# Mutations in a minibinder against an Acinetobacter winged helix-turn-helix regulator

A lysine stands out among the leucines and isoleucines of this site, offering a binder both a hydrocarbon stem to lie against and a charged tip to pair with. It belongs to the target, a winged helix-turn-helix transcriptional regulator from an unclassified Acinetobacter, possibly one domain of the full protein. All structures and binding effects described here were computed, not measured.

Target sequence: MDIEQLGQIIGDKWQIQIIYYCGNEGLSFNELQEKLKISRSVLTRKLNRLVSLNIIRRENITAKFKKRAIYLISKEGNIFHKKIFELLLDSEPTY

Starting binder, 80 residues: NLEKELKKRKIKRKLRKMLKLQKRLFESFFKDEVKELKKKHSKKEAKKMKKELKRFFKKLQKKSAKNAFKDYRNELEAVN

Structure prediction before any mutation:
């Protein structure tokens, strides 16, 4: 990941929060929307960006006869997540 | 009224927290990049690259802070 892409993520309050929550567990679109209080259109755009940068992975899972998409931190994204988590300690990001 | 003033104070606190987090993240990533430069390049070359990298990181920090201030202003307008 190049340094300009890094700056785009750090400069975006939504992308920081997505990385924070997805680093703890895989989450569906609706679960992320609920945690973030974010519009669907904005969340779609931020998730697509993070997926394209390989910071977040989208996986389709099957549970009880239906497919669900979940978003997980990637190996590359976990480096980012660890830094955010260490700096926030036990505080949730309320941006 | 009082409710609107409390909301504005919360927004200002969120902005301050965001700016602090941005600064610390940029510092943390900058240290990692400098460490990699020193492993891969000669002392003279790494010193030159570090200077350029610091300039680039400062530019990114300024742009990120500008975005945070814009978000703060938009959020304040939504209260009114």
């Amino acid at each position: 990941m190049d340094i300009e892409q890094l700056g785009q993520i750090i400069g975006d309050k939504w992308q920081i929060q997505i990385i924070y929550y997805c680093g703890n567990e895989g989450l569906s679109f609706n679960e992320l929307q609920e945690k973030l209080k974010i519009s669907r259109s904005v969340l779609t755009r931020k998730l697509n960006r993070l997926v394209s940068l390989n910071i977040i992975r989208r996986e389709n899972i099957t549970a009880k006869f239906k497919k669900r998409a979940i978003y997980l931190i990637s190996k590359e994204g976990n480096i980012f997540h660890k830094k955010i988590f260490e700096l926030l300690l036990d505080s949730e990001p309320t941006y | 009224n009082l409710e609107k003033e409390l909301k504005k104070r919360k927004i200002k606190r969120k902005l301050r927290k965001m700016l602090k987090l941005q600064k610390r993240l940029f510092e943390s990533f900058f240290k990692d990049e400098v460490k990699e430069l020193k492993k891969k390049h000669s002392k003279k070359e790494a010193k030159k690259m570090k200077k350029e990298l610091k300039r680039f990181f400062k530019k990114l920090q300024k742009k990120s802070a500008k975005n945070a201030f814009k978000d703060y202003r938009n959020e304040l307008e939504a209260v009114n």

The binder met the site with two helices. On the first, L21, L25 and F29 lay along a nonpolar surface including target L6, I10, I16, F80, I84 and L87, while S28 and D32 engaged the lysine, K83. The second helix contacted target I3, E4, L6 and K13. Mutated positions always refer to the binder.

## F to V at position 29 and L to S at position 60

In the first helix, F29 had contacted target L6, I10, F80 and K83; in the second, L60 had rested on I3 and E4. The variant was expected to be a much weaker binder than the starting design and was discarded. V29 no longer reached I10, and S60 hydrogen-bonded to the target backbone at I3 and G7. Smaller side chains probably buried less nonpolar surface, though their effects could not be separated.

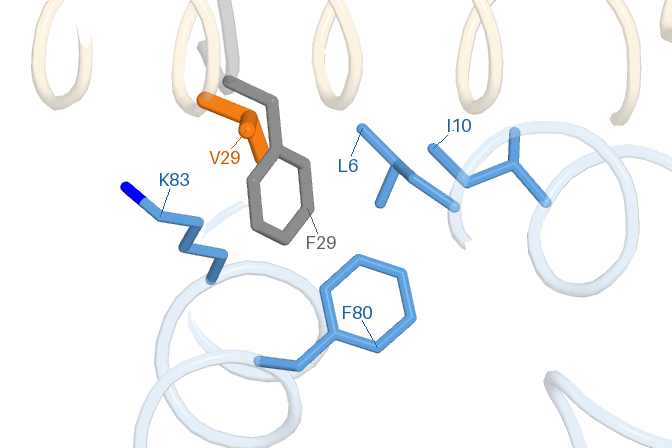
F to V at position 29, with the old side chain gray, the new one orange and target L6, I10, F80 and K83 blue. In every panel, a dashed line is a polar contact in that particular model; the text goes by what most predictions agree on, which may be fewer bonds.

## E to D at position 75

E75, in the second helix, had formed a salt bridge with target K13. Shortening it was predicted to improve binding, and this variant became the best design so far. D75 made no lasting contact, but binder D71 now lay against K13 and N67 hydrogen-bonded to the backbone of target G11, while L21 left target Y95. The gain may have come from the second helix settling differently.

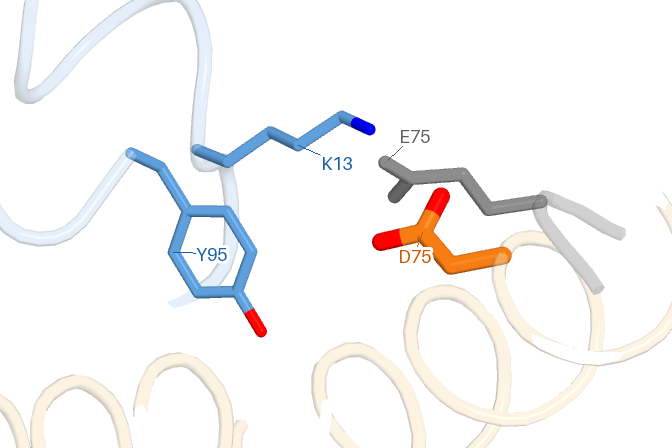
E to D at position 75, with target K13 and Y95.

## S to Q at position 28 and D to E at position 71

S28 had rested against target K83 and hydrogen-bonded to it, and D71 had touched K13. Together the mutations were predicted to impair binding severely and were dropped. E71 still touched K13, whereas Q28 contacted K83 and L87 without the hydrogen bond. That lost bond was a plausible cause, although neither mutation was tried alone.

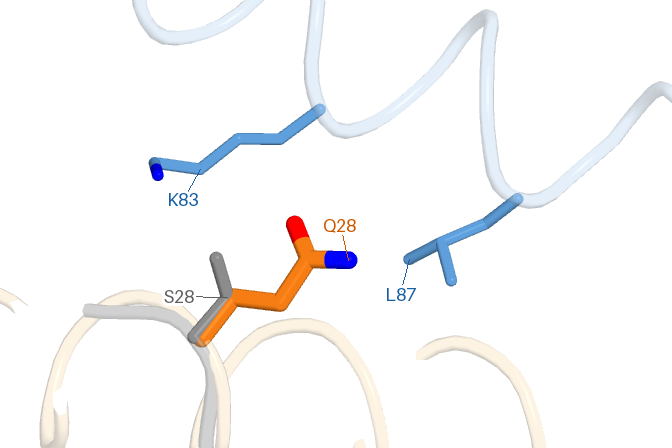
S to Q at position 28, with target K83 and L87.

## F to Q at position 56 and K to R at position 70

In the best design so far, neither F56 nor K70 of the second helix held a stable target contact. This variant was expected to be a stronger binder, so both mutations were carried forward alongside D75. Q56 lay against target I3, and R70 made no lasting contact. The flexible glutamine may have fitted this edge more easily than a ring, but the gain could not be assigned to either mutation.

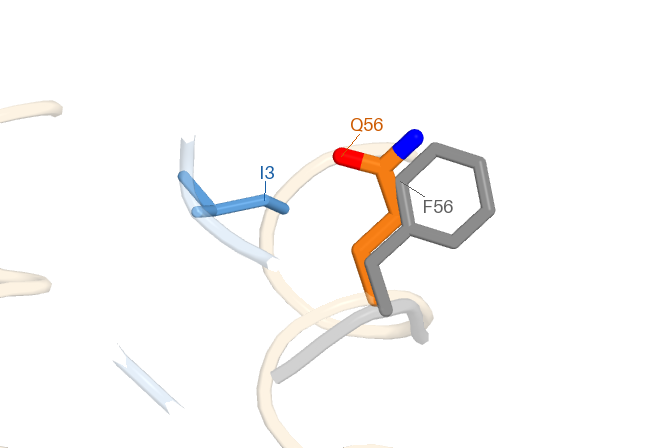
F to Q at position 56, with target I3.

## S to L at position 28 and F to L at position 57

S28 had supplied a hydrogen bond to target K83, and F57 had covered I3 and L6. The pair was predicted to impair binding and was not kept. L28 touched K83 and L87 but had no polar group for the lysine, and L57 reached only I3. Either loss could have outweighed the added contact with L87.

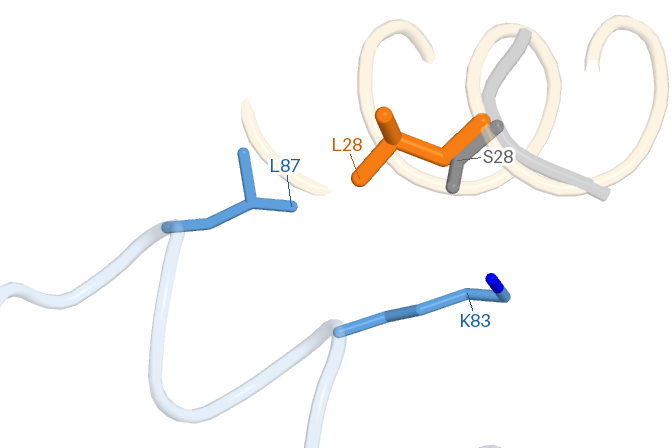
S to L at position 28, with target K83 and L87.

## F to Y at position 26

F26, in the first helix, had lain over target G7 and I10. Adding a hydroxyl left predicted binding about the same, and the best design so far stood. Y26 kept I10 but not G7; binder L60 also lost target E4, and binder S64 lost a hydrogen bond to the G7 backbone. Those contacts were apparently dispensable here.

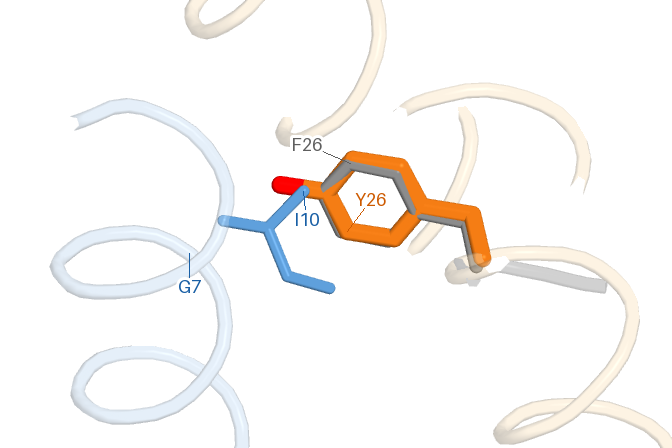
F to Y at position 26, with target G7 and I10.

## F to Y at position 26 and K to R at position 38

The replacement of F26, which had touched target G7 and I10, was paired with one at K38, a first-helix residue without stable target contact. The variant was expected to bind about as well as the best design so far and was not adopted. Y26 again kept only I10, and the S64 hydrogen bond disappeared. R38 preserved the charge and did not engage the target, consistent with a neutral exchange.

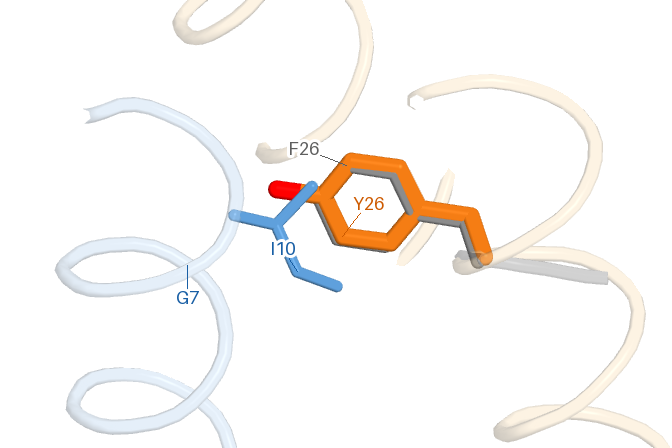
F to Y at position 26 in the variant also carrying R38, with target G7 and I10.

## L to A at position 25 and S to R at position 28

L25 had sat centrally among target I10, K83, I84 and L87, one helical turn from the hydrogen bond between S28 and K83. A much weaker binder was expected, and the variant was set aside. A25 touched only I10. R28 lay against K83 and L87 and formed a salt bridge with target E86, but the hydrogen bond was gone; binder L21 also lost L87, and Q56 lost I3. The new charge pair probably could not offset a hollowed-out interface.

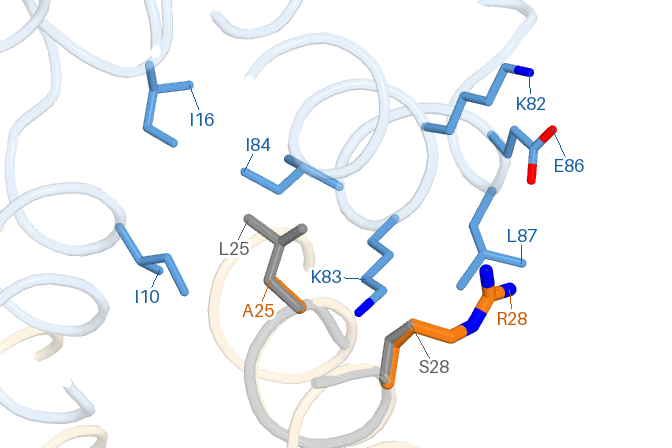
L to A at position 25 and S to R at position 28, with target I10, I16, K82, K83, I84, E86 and L87.

## F to Y at position 26 and E to K at position 27

F26 had contacted target G7 and I10, while its neighbor E27 had no stable partner on the target. No appreciable change in binding was predicted, and neither mutation was retained. Y26 held I10 without G7, the S64 hydrogen bond was again lost, and K27 stayed unengaged, which probably explained why reversing the charge mattered little.

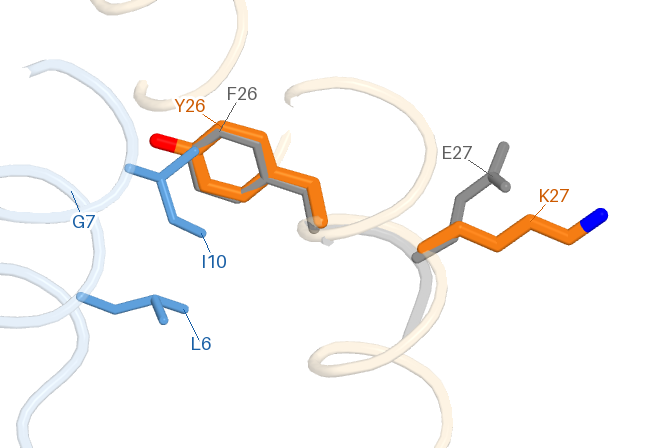
F to Y at position 26 and E to K at position 27, with target L6, G7 and I10.

## L to P at position 21

L21, within the first helix, had nestled against target I16, L87 and L88. Proline was predicted to impair binding greatly and was rejected. P21 only grazed L87. Binder Q22 moved from target I10 to I16, S64 traded its G7 hydrogen bond for contact with G11, L60 lost E4, and D71 approached the like-charged target D12. Proline lacks the amide hydrogen that a helix uses, so it probably distorted the backbone as well as removing nonpolar contact.

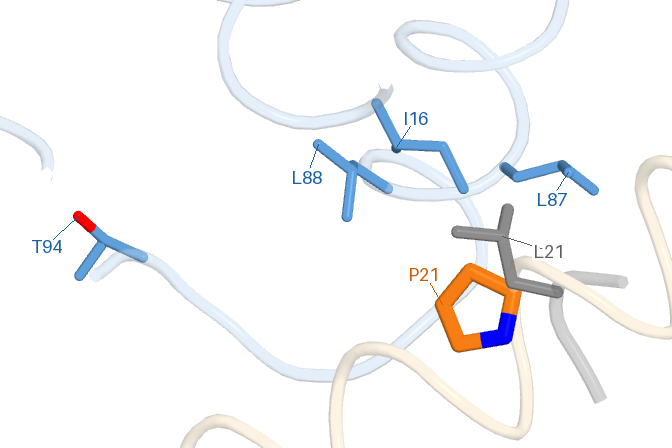
L to P at position 21, with target I16, L87, L88 and T94.

## E to K at position 27

E27 had made no lasting target contact and was now mutated alone. Predicted binding was essentially unchanged, so the glutamate stayed. K27 likewise found no partner, suggesting that either charge was acceptable at this position.

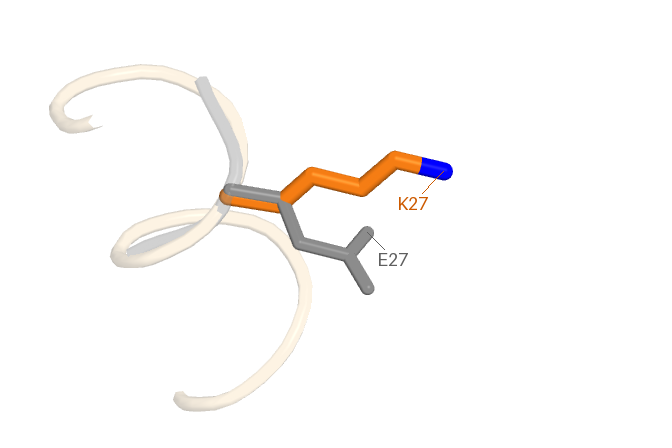
E to K at position 27, with no target residue near enough to be drawn.

## L to D at position 25 and F to W at position 26

L25 had contacted target I10, K83, I84 and L87, and F26 had covered G7 and I10. The variant was expected to be a far weaker binder and was abandoned. Its placement on the target was too uncertain for contacts to be assigned. Burying a carboxylate among nonpolar side chains was a likely penalty, though the bulkier tryptophan may have contributed.

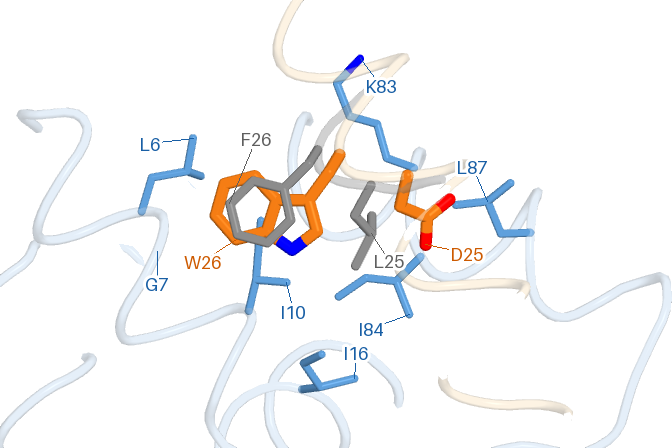
L to D at position 25 and F to W at position 26, overlaid on the earlier design's pose, with target L6, G7, I10, I16, K83, I84 and L87.

## F to L at position 29 and L to W at position 60

F29 had reached target L6, I10, F80 and K83, while L60 had touched I3, E4 and G7. These mutations were predicted to impair binding sharply and were not carried forward. W60 kept the leucine's partners, but L29 retained only K83, and binder F57 lost L6. Poorer coverage of the nonpolar patch around L6 seemed the likeliest cause.

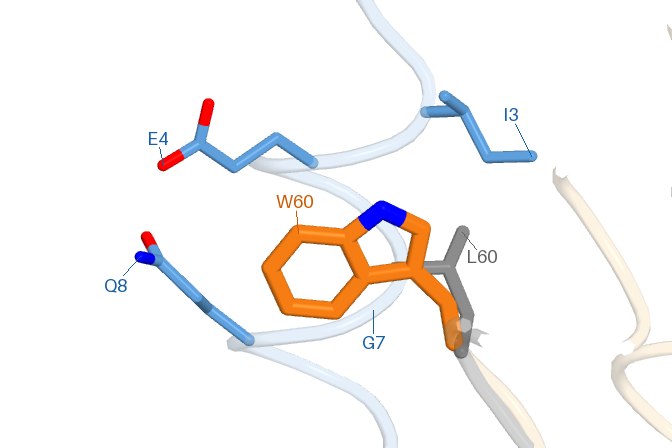
L to W at position 60, with target I3, E4, G7 and Q8.

## F to W at position 29 and F to I at position 57

Both phenylalanines had touched target L6, with F29 also contacting I10, F80 and K83, and F57 also contacting I3. This combination was expected to make a much weaker binder and was discarded. W29 touched I3 and L6 only, and I57 only I3. Binder S28 no longer rested against K83, L60 lost E4, and S64 lost its hydrogen bond. The larger ring may not have fitted beside F80, although position 57 could have shared the cost.

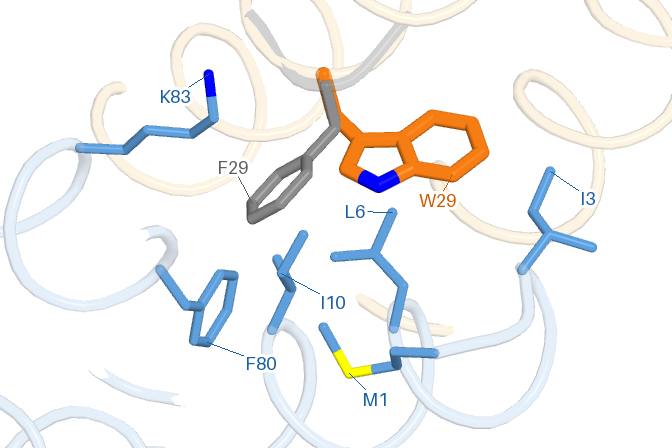
F to W at position 29, with target M1, I3, L6, I10, F80 and K83.

## R to H at position 24 and L to R at position 25

R24 had leaned on target L87, and L25 had filled the space among I10, K83, I84 and L87. Predicted binding was greatly impaired, and the best design so far was kept. No reliable bound arrangement emerged. An arginine at position 25 would bring positive charge into a nonpolar hollow beside K83, a probable conflict, but the histidine's part remained unknown.

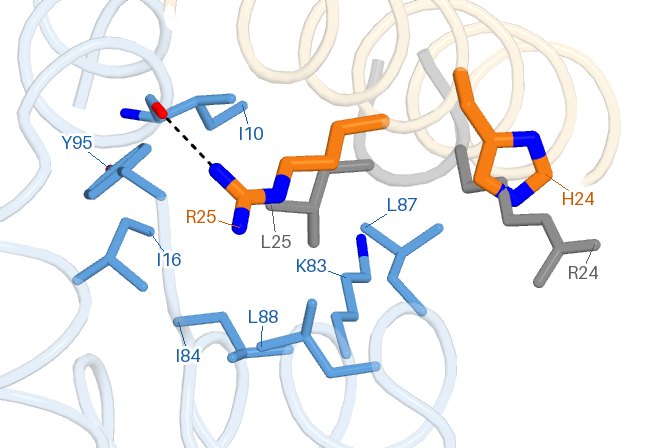
L to R at position 25 and R to H at position 24, with target I10, I16, K83, I84, L87, L88 and Y95.

## F to L at position 29

F29, which had bridged target L6, I10, F80 and K83, was here mutated alone. The variant was expected to be a far weaker binder and was not kept. L29 touched F80 and K83 but missed L6 and I10. Hydrophobicity alone thus seemed insufficient: valine, leucine and tryptophan had all lost I10, suggesting that the size and shape of phenylalanine let it span the patch.

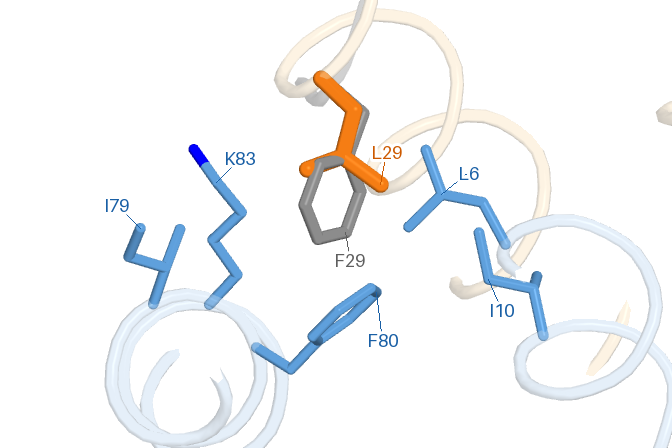
F to L at position 29, with target L6, I10, I79, F80 and K83.

## K to Y at position 17 and S to D at position 28

K17, in the first helix, had formed a salt bridge with E92 in a target loop, and S28 had hydrogen-bonded to K83. The mutations were predicted to impair binding and were dropped. Y17 lay against S91 and E92 and hydrogen-bonded to the E92 backbone. D28 touched K83 without a hydrogen bond or salt bridge, and binder F29 lost I10. The new contacts probably did not repay these losses.

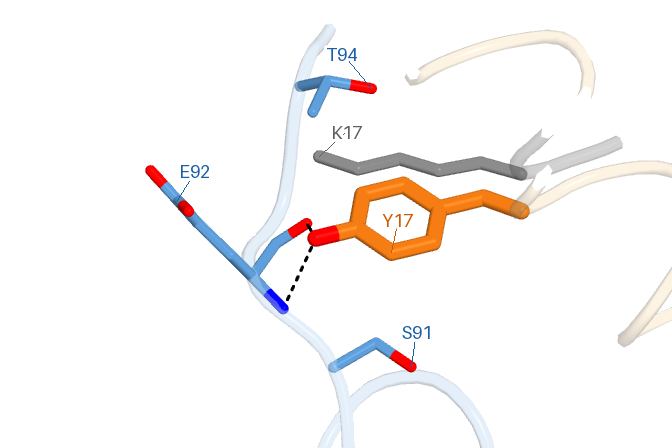
K to Y at position 17, with target S91, E92 and T94.

## M to W at position 18 and L to M at position 25

M18 had touched target K13, and L25 had contacted I10, K83, I84 and L87. A much weaker binder was expected, and neither mutation was adopted. M25 kept the leucine's partners, while W18 spread over G11, D12, K13 and I16. Binder Q22 lost I10, and S64 and N67 lost their hydrogen bonds to the target backbone. The tryptophan may have wedged the partners apart, although a poorer fit of methionine could not be excluded.

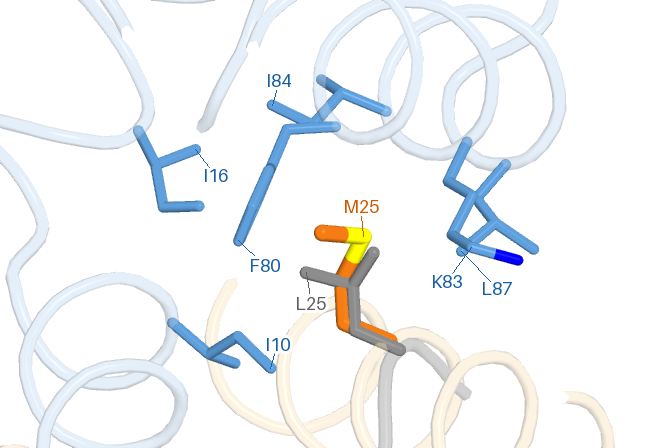
L to M at position 25, with target I10, I16, F80, K83, I84 and L87.

## The best design and what the predictions favored

The best design overall carried E to D at position 75, F to Q at position 56 and K to R at position 70, all in the second helix. It was expected to be a much stronger binder than the starting design, and its interface was modelled with confidence.

Final sequence: NLEKELKKRKIKRKLRKMLKLQKRLFESFFKDEVKELKKKHSKKEAKKMKKELKRQFKKLQKKSAKNAFRDYRNDLEAVN

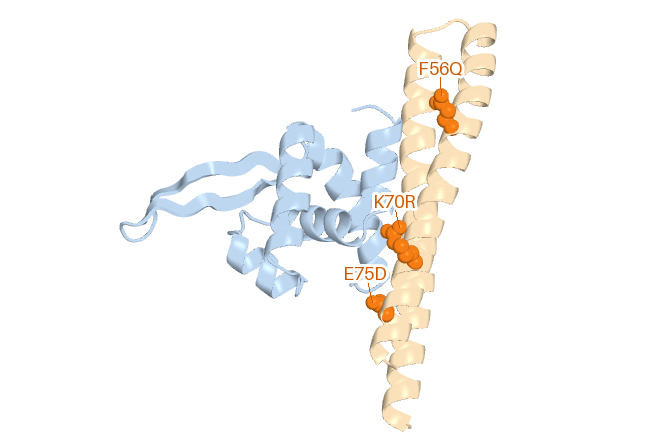
The final complex, with the target pale blue, the binder pale orange and side chains that differ from the start as orange spheres.

The predictions favored a closely fitted nonpolar stripe on the binder's first helix: leucine at position 21 against target I16, L87 and L88, leucine at 25 among I10, K83, I84 and L87, and phenylalanine at 29 spanning L6, I10, F80 and K83. Single mutations supported positions 21 and 29; the evidence for 25 came from paired ones.

Around this stripe, the favored design held target K83 with a small hydrogen-bonding serine at 28 and an aspartate at 32, and paired K17 with target E92. Every replacement of S28 lost the hydrogen bond and lowered predicted binding, though always alongside another mutation. On the second helix, nonpolar F57 and L60 covered the region around target I3, Q56 touched its edge, and the shorter aspartate was preferred at 75 despite the lost salt bridge. Tyrosine at 26, lysine at 27 and arginine at 38 were tolerated without gain.

The predictions argued against proline at 21, charged or very small side chains at 25, and smaller or larger substitutes for F29. They also discouraged trading established contacts for new ones through bulkier side chains at 18 or 28.